# Swaps in a minibinder against a DUF7344 domain-containing protein

The target is a DUF7344 domain-containing protein from Halobacteria.

Target sequence: MTGTESFENPVSELHHALRATRRRTVVSLLTNSEEATIPVRSLAREIAAEEHSIPTAAASGEPYRNVYNALSQTHLPTLSSTGVIIYDPKRQKISAGPNLTVAYIIIEMTRPTVTLLFDQPEQRMGEQIMTD

Starting binder: SLSDRLAYEYALAFARFIRRLAEEGSPEAREVAAELKEKFIRFVERNPDFTSEDGREIVAALYQQ

Modelled complex:
Amino acid sequence: MTGTESFENPVSELHHALRATRRRTVVSLLTNSEEATIPVRSLAREIAAEEHSIPTAAASGEPYRNVYNALSQTHLPTLSSTGVIIYDPKRQKISAGPNLTVAYIIIEMTRPTVTLLFDQPEQRMGEQIMTD
Amino acid sequence: SLSDRLAYEYALAFARFIRRLAEEGSPEAREVAAELKEKFIRFVERNPDFTSEDGREIVAALYQQ
């Protein structure tokens, strides 16, 4: 699957892989982990906890299941297809892919740039009325 | 590996970018740079993709041309 998609627009594929907040969170969690692998359930707990502003230990039930299902069905396969992670669907865990470190740097370079560009532009561009 | 060499080059470029933000003059840019420096140093020091030597060079780039 990956070979055909890479012929069409590799830049678009990379941007797609990193567009979702949940996928960027996976990249950060894995990059900053002291363990070589992370179980999908741990990812789902951390992400659900973050989305609901609760402790990880409290992340259970529907919020947890929603994230777990999205990770296993969509997000982890997407990240795996670009070499950012290695996803083991049989064991339901992930590890660092060859492109994880580069992906993480791209995310972190983008984050401060967007913050600086858009902290002030809203006041100048988005609220401007046209000249008379 | 090729990915490791690319990671080193990207990390070096990002370190120089962070340094430039710190030198930019905008209060917002300087605050972002300060937060990024701390986070980035931890990332480099803990990342197995970087040798100790490469890591030191990347971190040094935060502070010099």
């Amino acid at each position: 699957m990956t070979g055909t998609e890479s012929f069409e627009n590799p830049v678009s594929e990379l941007h797609h892989a990193l567009r979702a907040t949940r996928r960027r969170t996976v990249v950060s969690l894995l990059t900053n982990s002291e363990e070589a692998t992370i179980p999908v359930r741990s990812l789902a707990r951390e992400i659900a906890a973050e989305e609901h502003s609760i402790p990880t230990a409290a992340a259970s039930g529907e919020p947890y299941r929603n994230v777990y299902n999205a990770l296993s069905q969509t997000h982890l396969p997407t990240l795996s297809s670009t070499g950012v992670i290695i996803y083991d669907p049989k064991r339901q865990k992930i590890s660092a892919g060859p492109n994880l470190t580069v992906a993480y740097i791209i995310i972190e370079m983008t984050r401060p740039t967007v913050t600086l560009l858009f902290d002030q532009p809203e006041q100048r561009m988005g609220e401007q009325i046209m000249t008379d | 590996s090729l990915s490791d060499r690319l990671a080193y080059e990207y990390a070096l470029a990002f370190a120089r970018f962070i340094r430039r933000l710190a030198e930019e003059g905008s209060p917002e840019a300087r605050e972002v740079a300060a937060e990024l420096k701390e986070k980035f140093i931890r990332f480099v020091e803990r990342n197995p993709d970087f040798t100790s030597e490469d890591g030191r060079e990347i971190v040094a780039a935060l502070y010099q041309q």

All structures and changes in binding described here come from a computer model, and none has been measured.

## K39I/N47L

What happens when binder K39 in helix 2 and N47 in a loop both become hydrophobic?

Prediction: The mutant is less likely to bind, by the model. Neither it nor the starting design can be placed reliably on the target, so contacts cannot explain the difference. The starting design remains the baseline.

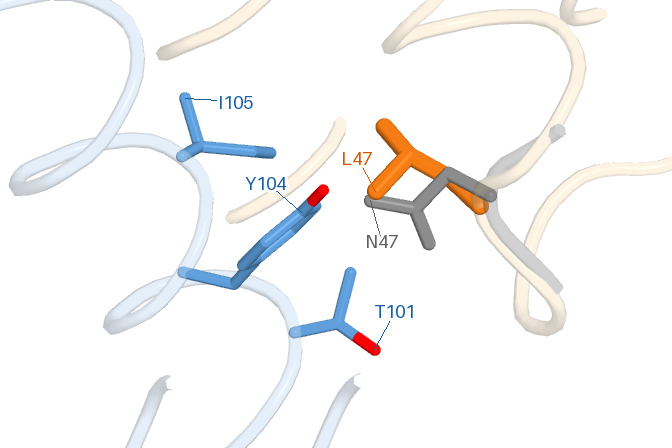
N47L near target T101, Y104 and I105 (blue), with the old binder laid onto the new pose, the old side chain gray and the new one orange. Only one of the repeated predictions is pictured each time, with dashes for its possible hydrogen bonds; the text follows the consensus of the predictions, so the two can differ.

## L36K/F40L

How does the binder fare with a positive charge at 36 and a smaller side chain at 40, both in helix 2?

Prediction: It comes out ahead. The binder now has a defined pose, in which its K36 forms a salt bridge with target E108, while its L40 makes no consistent contact. Charge pairing, which leucine cannot offer, may help, but neither swap is tested alone. Both enter the baseline.

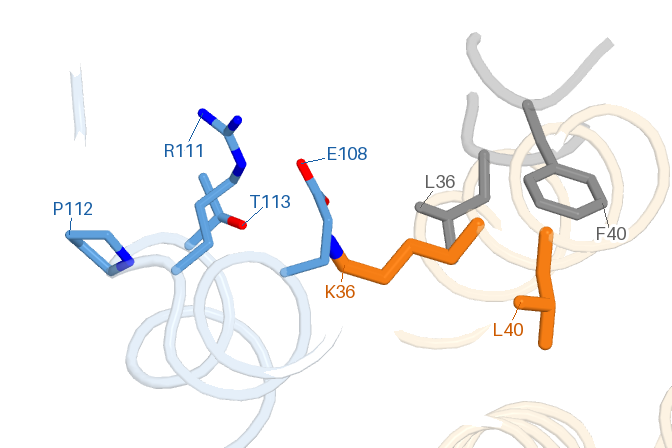
L36K/F40L beside target E108, R111, P112 and T113.

## Y10I

What if isoleucine replaces Y10 in the binder's helix 1?

Prediction: This mutant falls behind the baseline and is set aside. Y10 hydrogen-bonds to target H15 and rests against target V102, I105, I106 and M109. Isoleucine has neither the ring nor the hydroxyl, and with it the model no longer finds a convincing pose, which suggests that the tyrosine helps anchor helix 1.

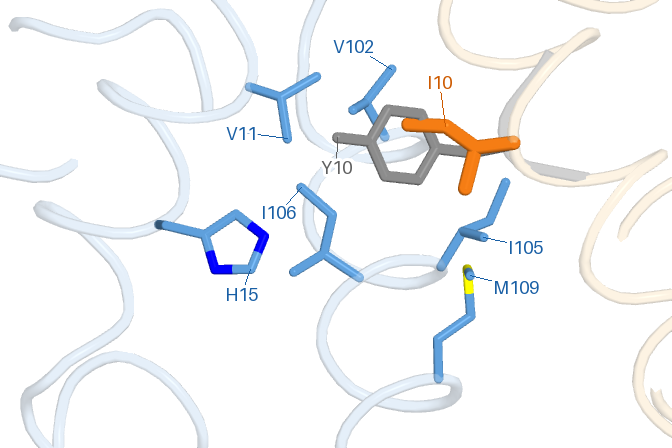
Y10I among target V11, H15, V102, I105, I106 and M109.

## F43I

What comes of trading the aromatic ring at 43, in the binder's helix 2, for isoleucine?

Prediction: Binding becomes far more likely, by the model, and F43I joins the baseline. F43 lies against target T101, Y104 and I105, and I43 keeps the latter two as the binder shifts. Binder F14 gains contact with target T110, binder K36 with target M109, and binder K39 with target E108.

In exchange, target E108 loses its salt bridge to binder K36 and its contact with binder F14, and binder Y10 leaves target M109. The more compact isoleucine probably lets the helices settle into a better overall fit.

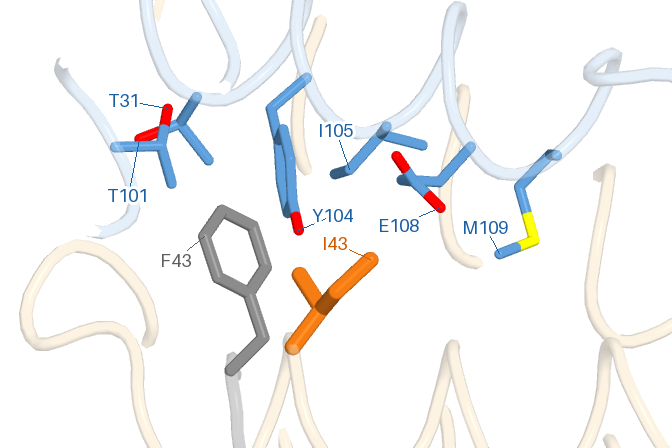
F43I with target T31, T101, Y104, I105, E108 and M109.

## Y10A/K36R

How does the binder respond to alanine at 10 in helix 1, together with arginine at 36 in helix 2?

Prediction: It comes out behind, so the baseline stands. A10 only grazes target V102, giving up the tyrosine's contacts with target H15 and I106. Like K36, R36 leans on target M109 and hydrogen-bonds to the target backbone, though at E108 and M109 instead of E108 and R111. The pose also shifts. Losing the tyrosine is a plausible cause, given Y10I, but the arginine's share is unknown.

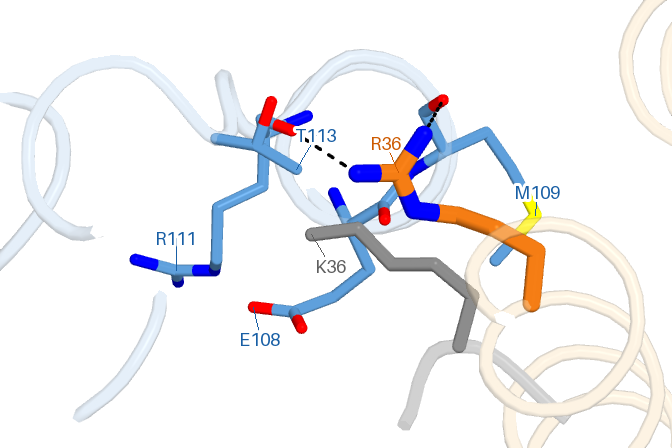
K36R beside target E108, M109, R111 and T113.

## L2E/K39I

What if the binder gains a negative charge at 2 in helix 1 and loses a positive one at 39 in helix 2?

Prediction: The mutant is about level with the baseline and is not kept. Position 2 has no lasting target contact in either form. I39 still touches target Y104 and E108, but lacks the lysine's hydrogen bond to Y104 and its contact with M109. The binder shifts, making some contacts and breaking others, and these may roughly cancel.

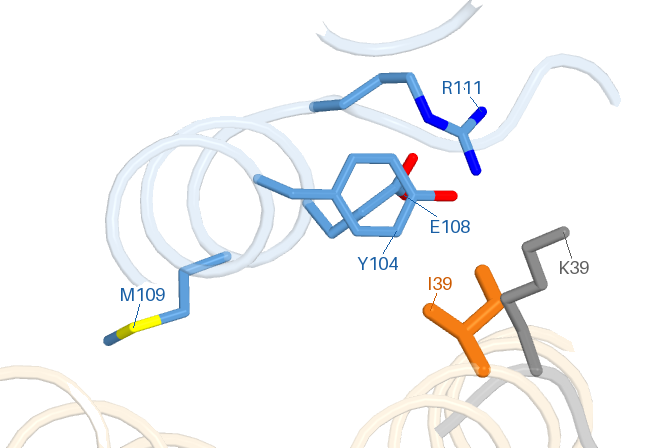
K39I near target Y104, E108, M109 and R111.

## A7I/A11E

What follows when two alanines in the binder's helix 1 become isoleucine and glutamate?

Prediction: By the model, this mutant is far less likely to bind, and both alanines stay. Binder A7 sits against target V102, and binder A11 just brushes target I105. The mutant has no reliable pose. Extra bulk at 7 could crowd the interface, and a charge at 11 could suit its nonpolar neighbour poorly, but the effects cannot be separated.

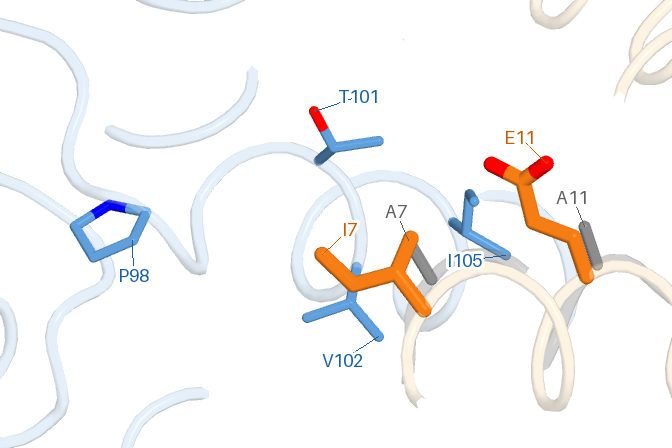
A7I/A11E laid onto the earlier design's pose, with target P98, T101, V102 and I105.

## Y10F

What is the effect of removing just the hydroxyl from binder Y10 in helix 1?

Prediction: The mutant comes out behind. F10 still lies against target V102 and I106 and adds V11, but it cannot hydrogen-bond to target H15. That bond appears to contribute something that nonpolar packing does not replace. The baseline keeps its tyrosine.

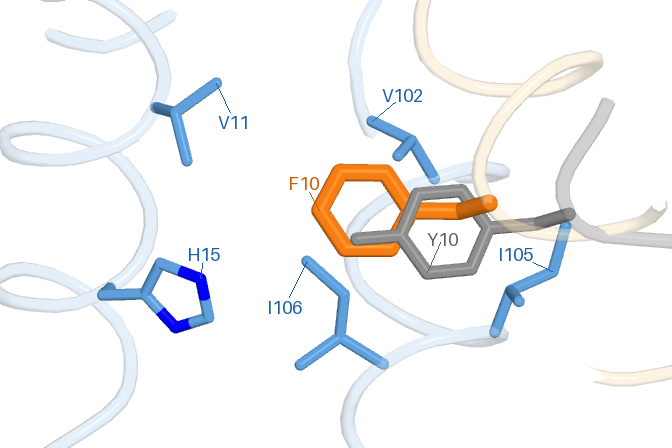
Y10F among target V11, H15, V102, I105 and I106.

## L2E/N47L

How do glutamate at 2 in the binder's helix 1 and leucine at loop position 47 fare as a pair?

Prediction: The pair comes out ahead and is carried forward. Position 2 still has no stable partner. N47 touches and hydrogen-bonds to target T101, whereas L47 gives up the bond and spans target T31 and T101, whose methyl groups may suit leucine. Nearby, binder R46 gains a hydrogen bond to target N32, and binder D49 settles against target T101.

The contacts point toward N47L, though no mutant isolates it. The same swap came out behind alongside K39I in the starting design, so its context may matter.

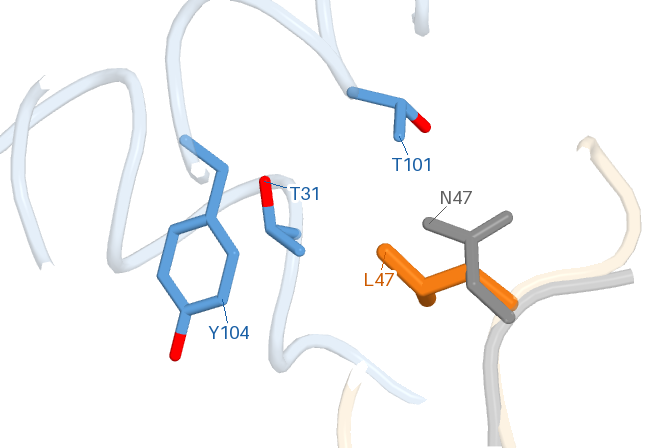
N47L beside target T31, T101 and Y104.

## K37A/I43L

What if binder K37 becomes alanine and I43 becomes its isomer leucine, both in helix 2?

Prediction: The mutant falls far behind and is dropped. Neither residue at 37 holds a target contact. L43 touches target Y104 and I105 as I43 does, yet the pose shifts, and binder K36, K39 and R46 lose their hydrogen bonds to target R111, Y104 and N32, respectively. Leucine's different branching may reseat the helix, although K37A could also contribute.

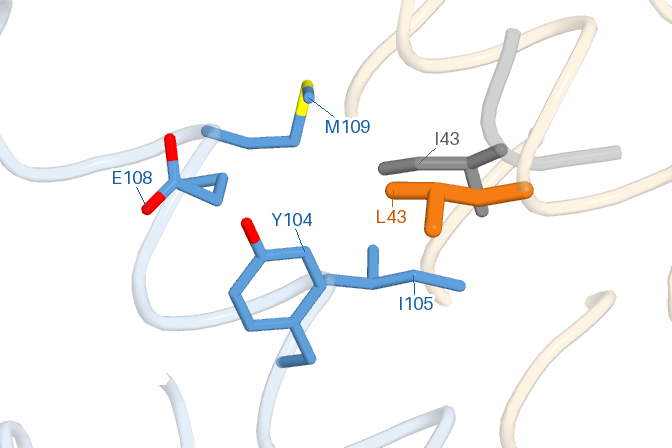
I43L with target Y104, I105, E108 and M109.

## E24S/A29L

What do serine at 24 in helix 1 and leucine at 29 in helix 2 do for the binder?

Prediction: They make it less likely to bind, by the model, and neither is kept. These positions have no consistent contact with the target before or after, so the contacts leave this result unexplained.

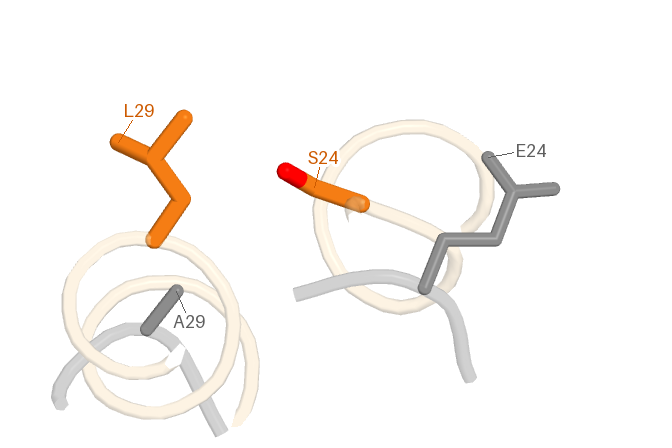
E24S/A29L, with no target residue close enough to be drawn.

## F14R

How does arginine fare in place of F14 in the binder's helix 1?

Prediction: It comes out far behind, and F14 stays. The ring nestles against target I105, M109 and T110, whereas R14 only skims M109. As the pose shifts, binder Y10 loses its hydrogen bond to target H15 and binder K36 loses its bond to the target E108 backbone, though helix 1 gains some other contacts. This largely nonpolar patch probably suits a ring better than a long, charged side chain.

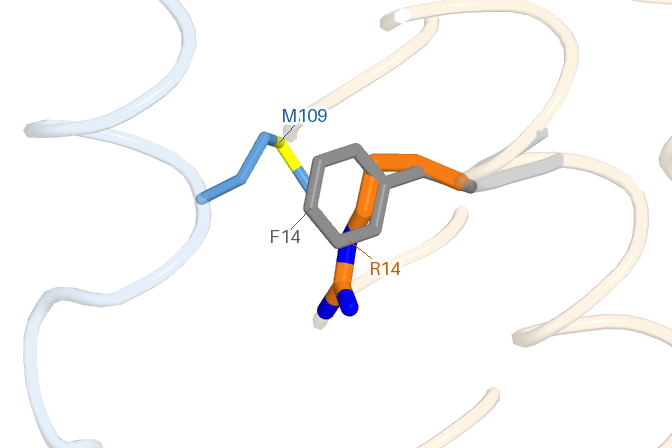
F14R near target M109, with the old binder laid onto the new pose.

## K36W/D49Y

What happens when aromatic residues replace binder K36 in helix 2 and D49 in the loop?

Prediction: The model makes binding far less likely, so the baseline holds. Binder K36 hydrogen-bonds to the target backbone at E108 and R111 and lies along target M109, while binder D49 touches and hydrogen-bonds to target T101. The mutant cannot be placed with any certainty. Bulky rings may fit these polar sites poorly, but either swap could be responsible.

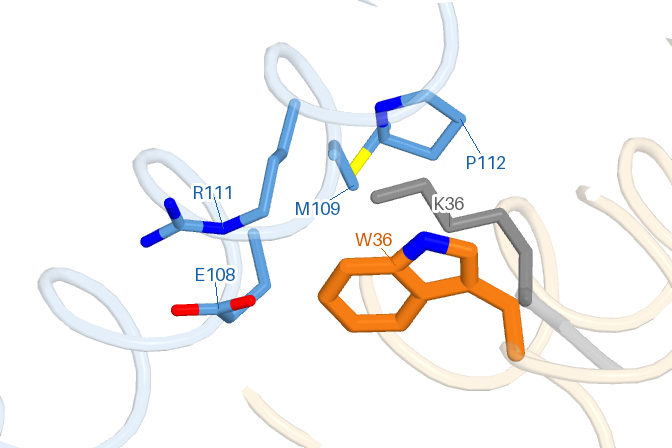
K36W beside target E108, M109, R111 and P112.

## R42D

What does reversing the charge at 42, in the binder's helix 2, do?

Prediction: The outcome is about unchanged, and the baseline keeps R42. Neither side chain engages the target steadily. Binder K39 loses its hydrogen bond to target Y104, as also happens in L2E/K39I, which suggests that this bond matters little by itself.

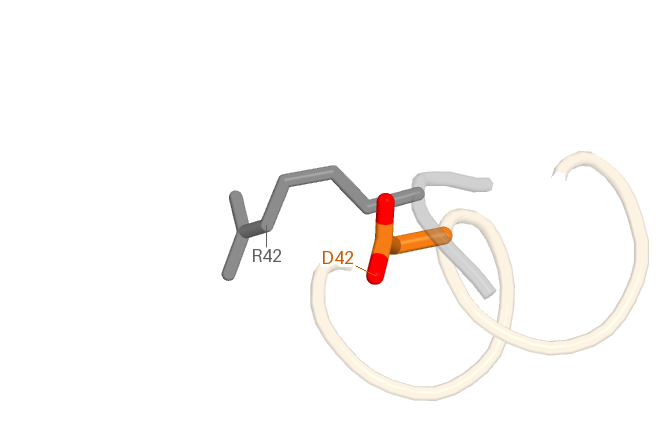
R42D, with no target residue near enough to be shown.

## E35W/I43V

How does the binder's helix 2 take a larger residue at 35 and a smaller one at 43?

Prediction: The mutant lands far behind, and neither swap is adopted. W35 loses the glutamate's contact with target T113. V43, a carbon short of isoleucine, keeps target I105 but no longer reaches Y104. Binder R46 and L47 also lose their hold on target N32 and T31, respectively. Valine may underfill its site, but the loss at 35 could matter too.

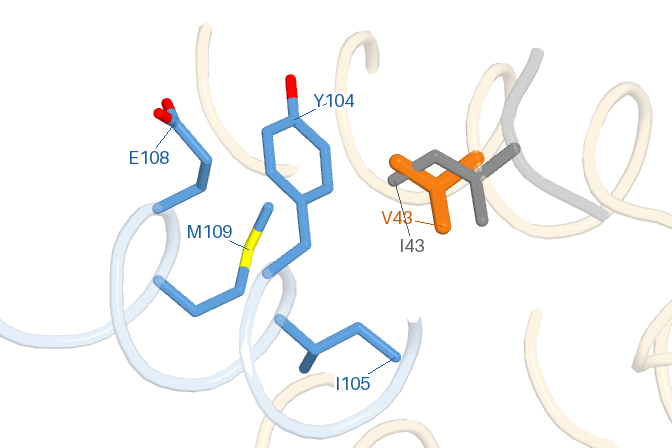
I43V with target Y104, I105, E108 and M109.

## K39H/R46A

What if histidine and alanine replace K39 and R46 in the binder's helix 2?

Prediction: This mutant is far less likely to bind, by the model, and the baseline is unchanged. H39 stays against target E108 and M109 but lacks the hydrogen bond to target Y104, and A46 cannot make the arginine's bond to target N32. Since the Y104 bond seems dispensable, the loss of R46 or the fit of histidine may be the cause, though neither is tested alone.

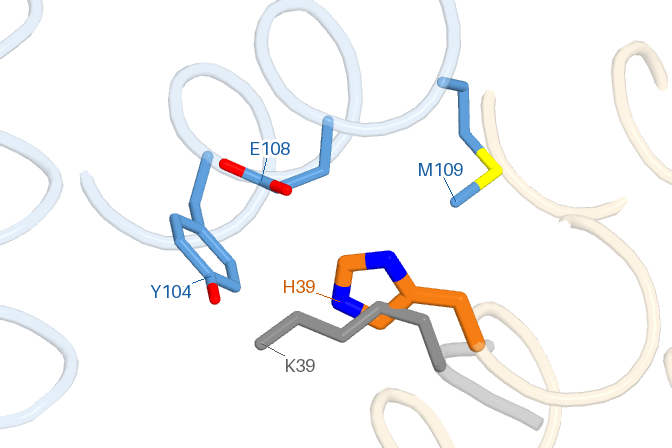
K39H near target Y104, E108 and M109.

## L2E/L36K/F40L/F43I/N47L

The best design overall carries these five swaps. It comes out far ahead of the start in the prediction, with a confidently modelled interface.

Final binder: SESDRLAYEYALAFARFIRRLAEEGSPEAREVAAEKKEKLIRIVERLPDFTSEDGREIVAALYQQ

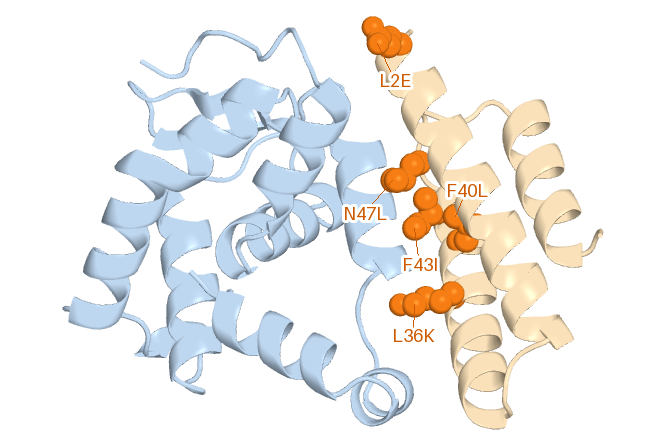
The whole final complex, with the target pale blue, the binder pale orange and the side chains that differ from the start as orange spheres.

## What this target wants from a binder

The predictions favor nonpolar packing along the target helix bearing V102, I105, I106 and M109, bordered by hydrogen bonds. On the binder's helix 1, they favor tyrosine at 10, which both packs and bonds to target H15, and phenylalanine at 14. Binder L6 and A7 cover target V102, while binder S3 meets target P98 and N99.

On helix 2, the clearest preference is isoleucine at 43, against target Y104 and I105. Paired swaps give less direct support to lysine at 36 for bonding to the target backbone, arginine at 46 for target N32, and leucine at loop position 47 for target T31 and T101. Binder E35, K39, L40, D49 and F50 complete the interface.

The predictions argue against removing the hydroxyl at binder position 10, putting arginine at 14 or restoring phenylalanine at 43. On evidence from pairs only, they also disfavor bulk at 7 with charge at 11, aromatic residues at 35, 36 and 49, and even the close relatives leucine and valine at 43.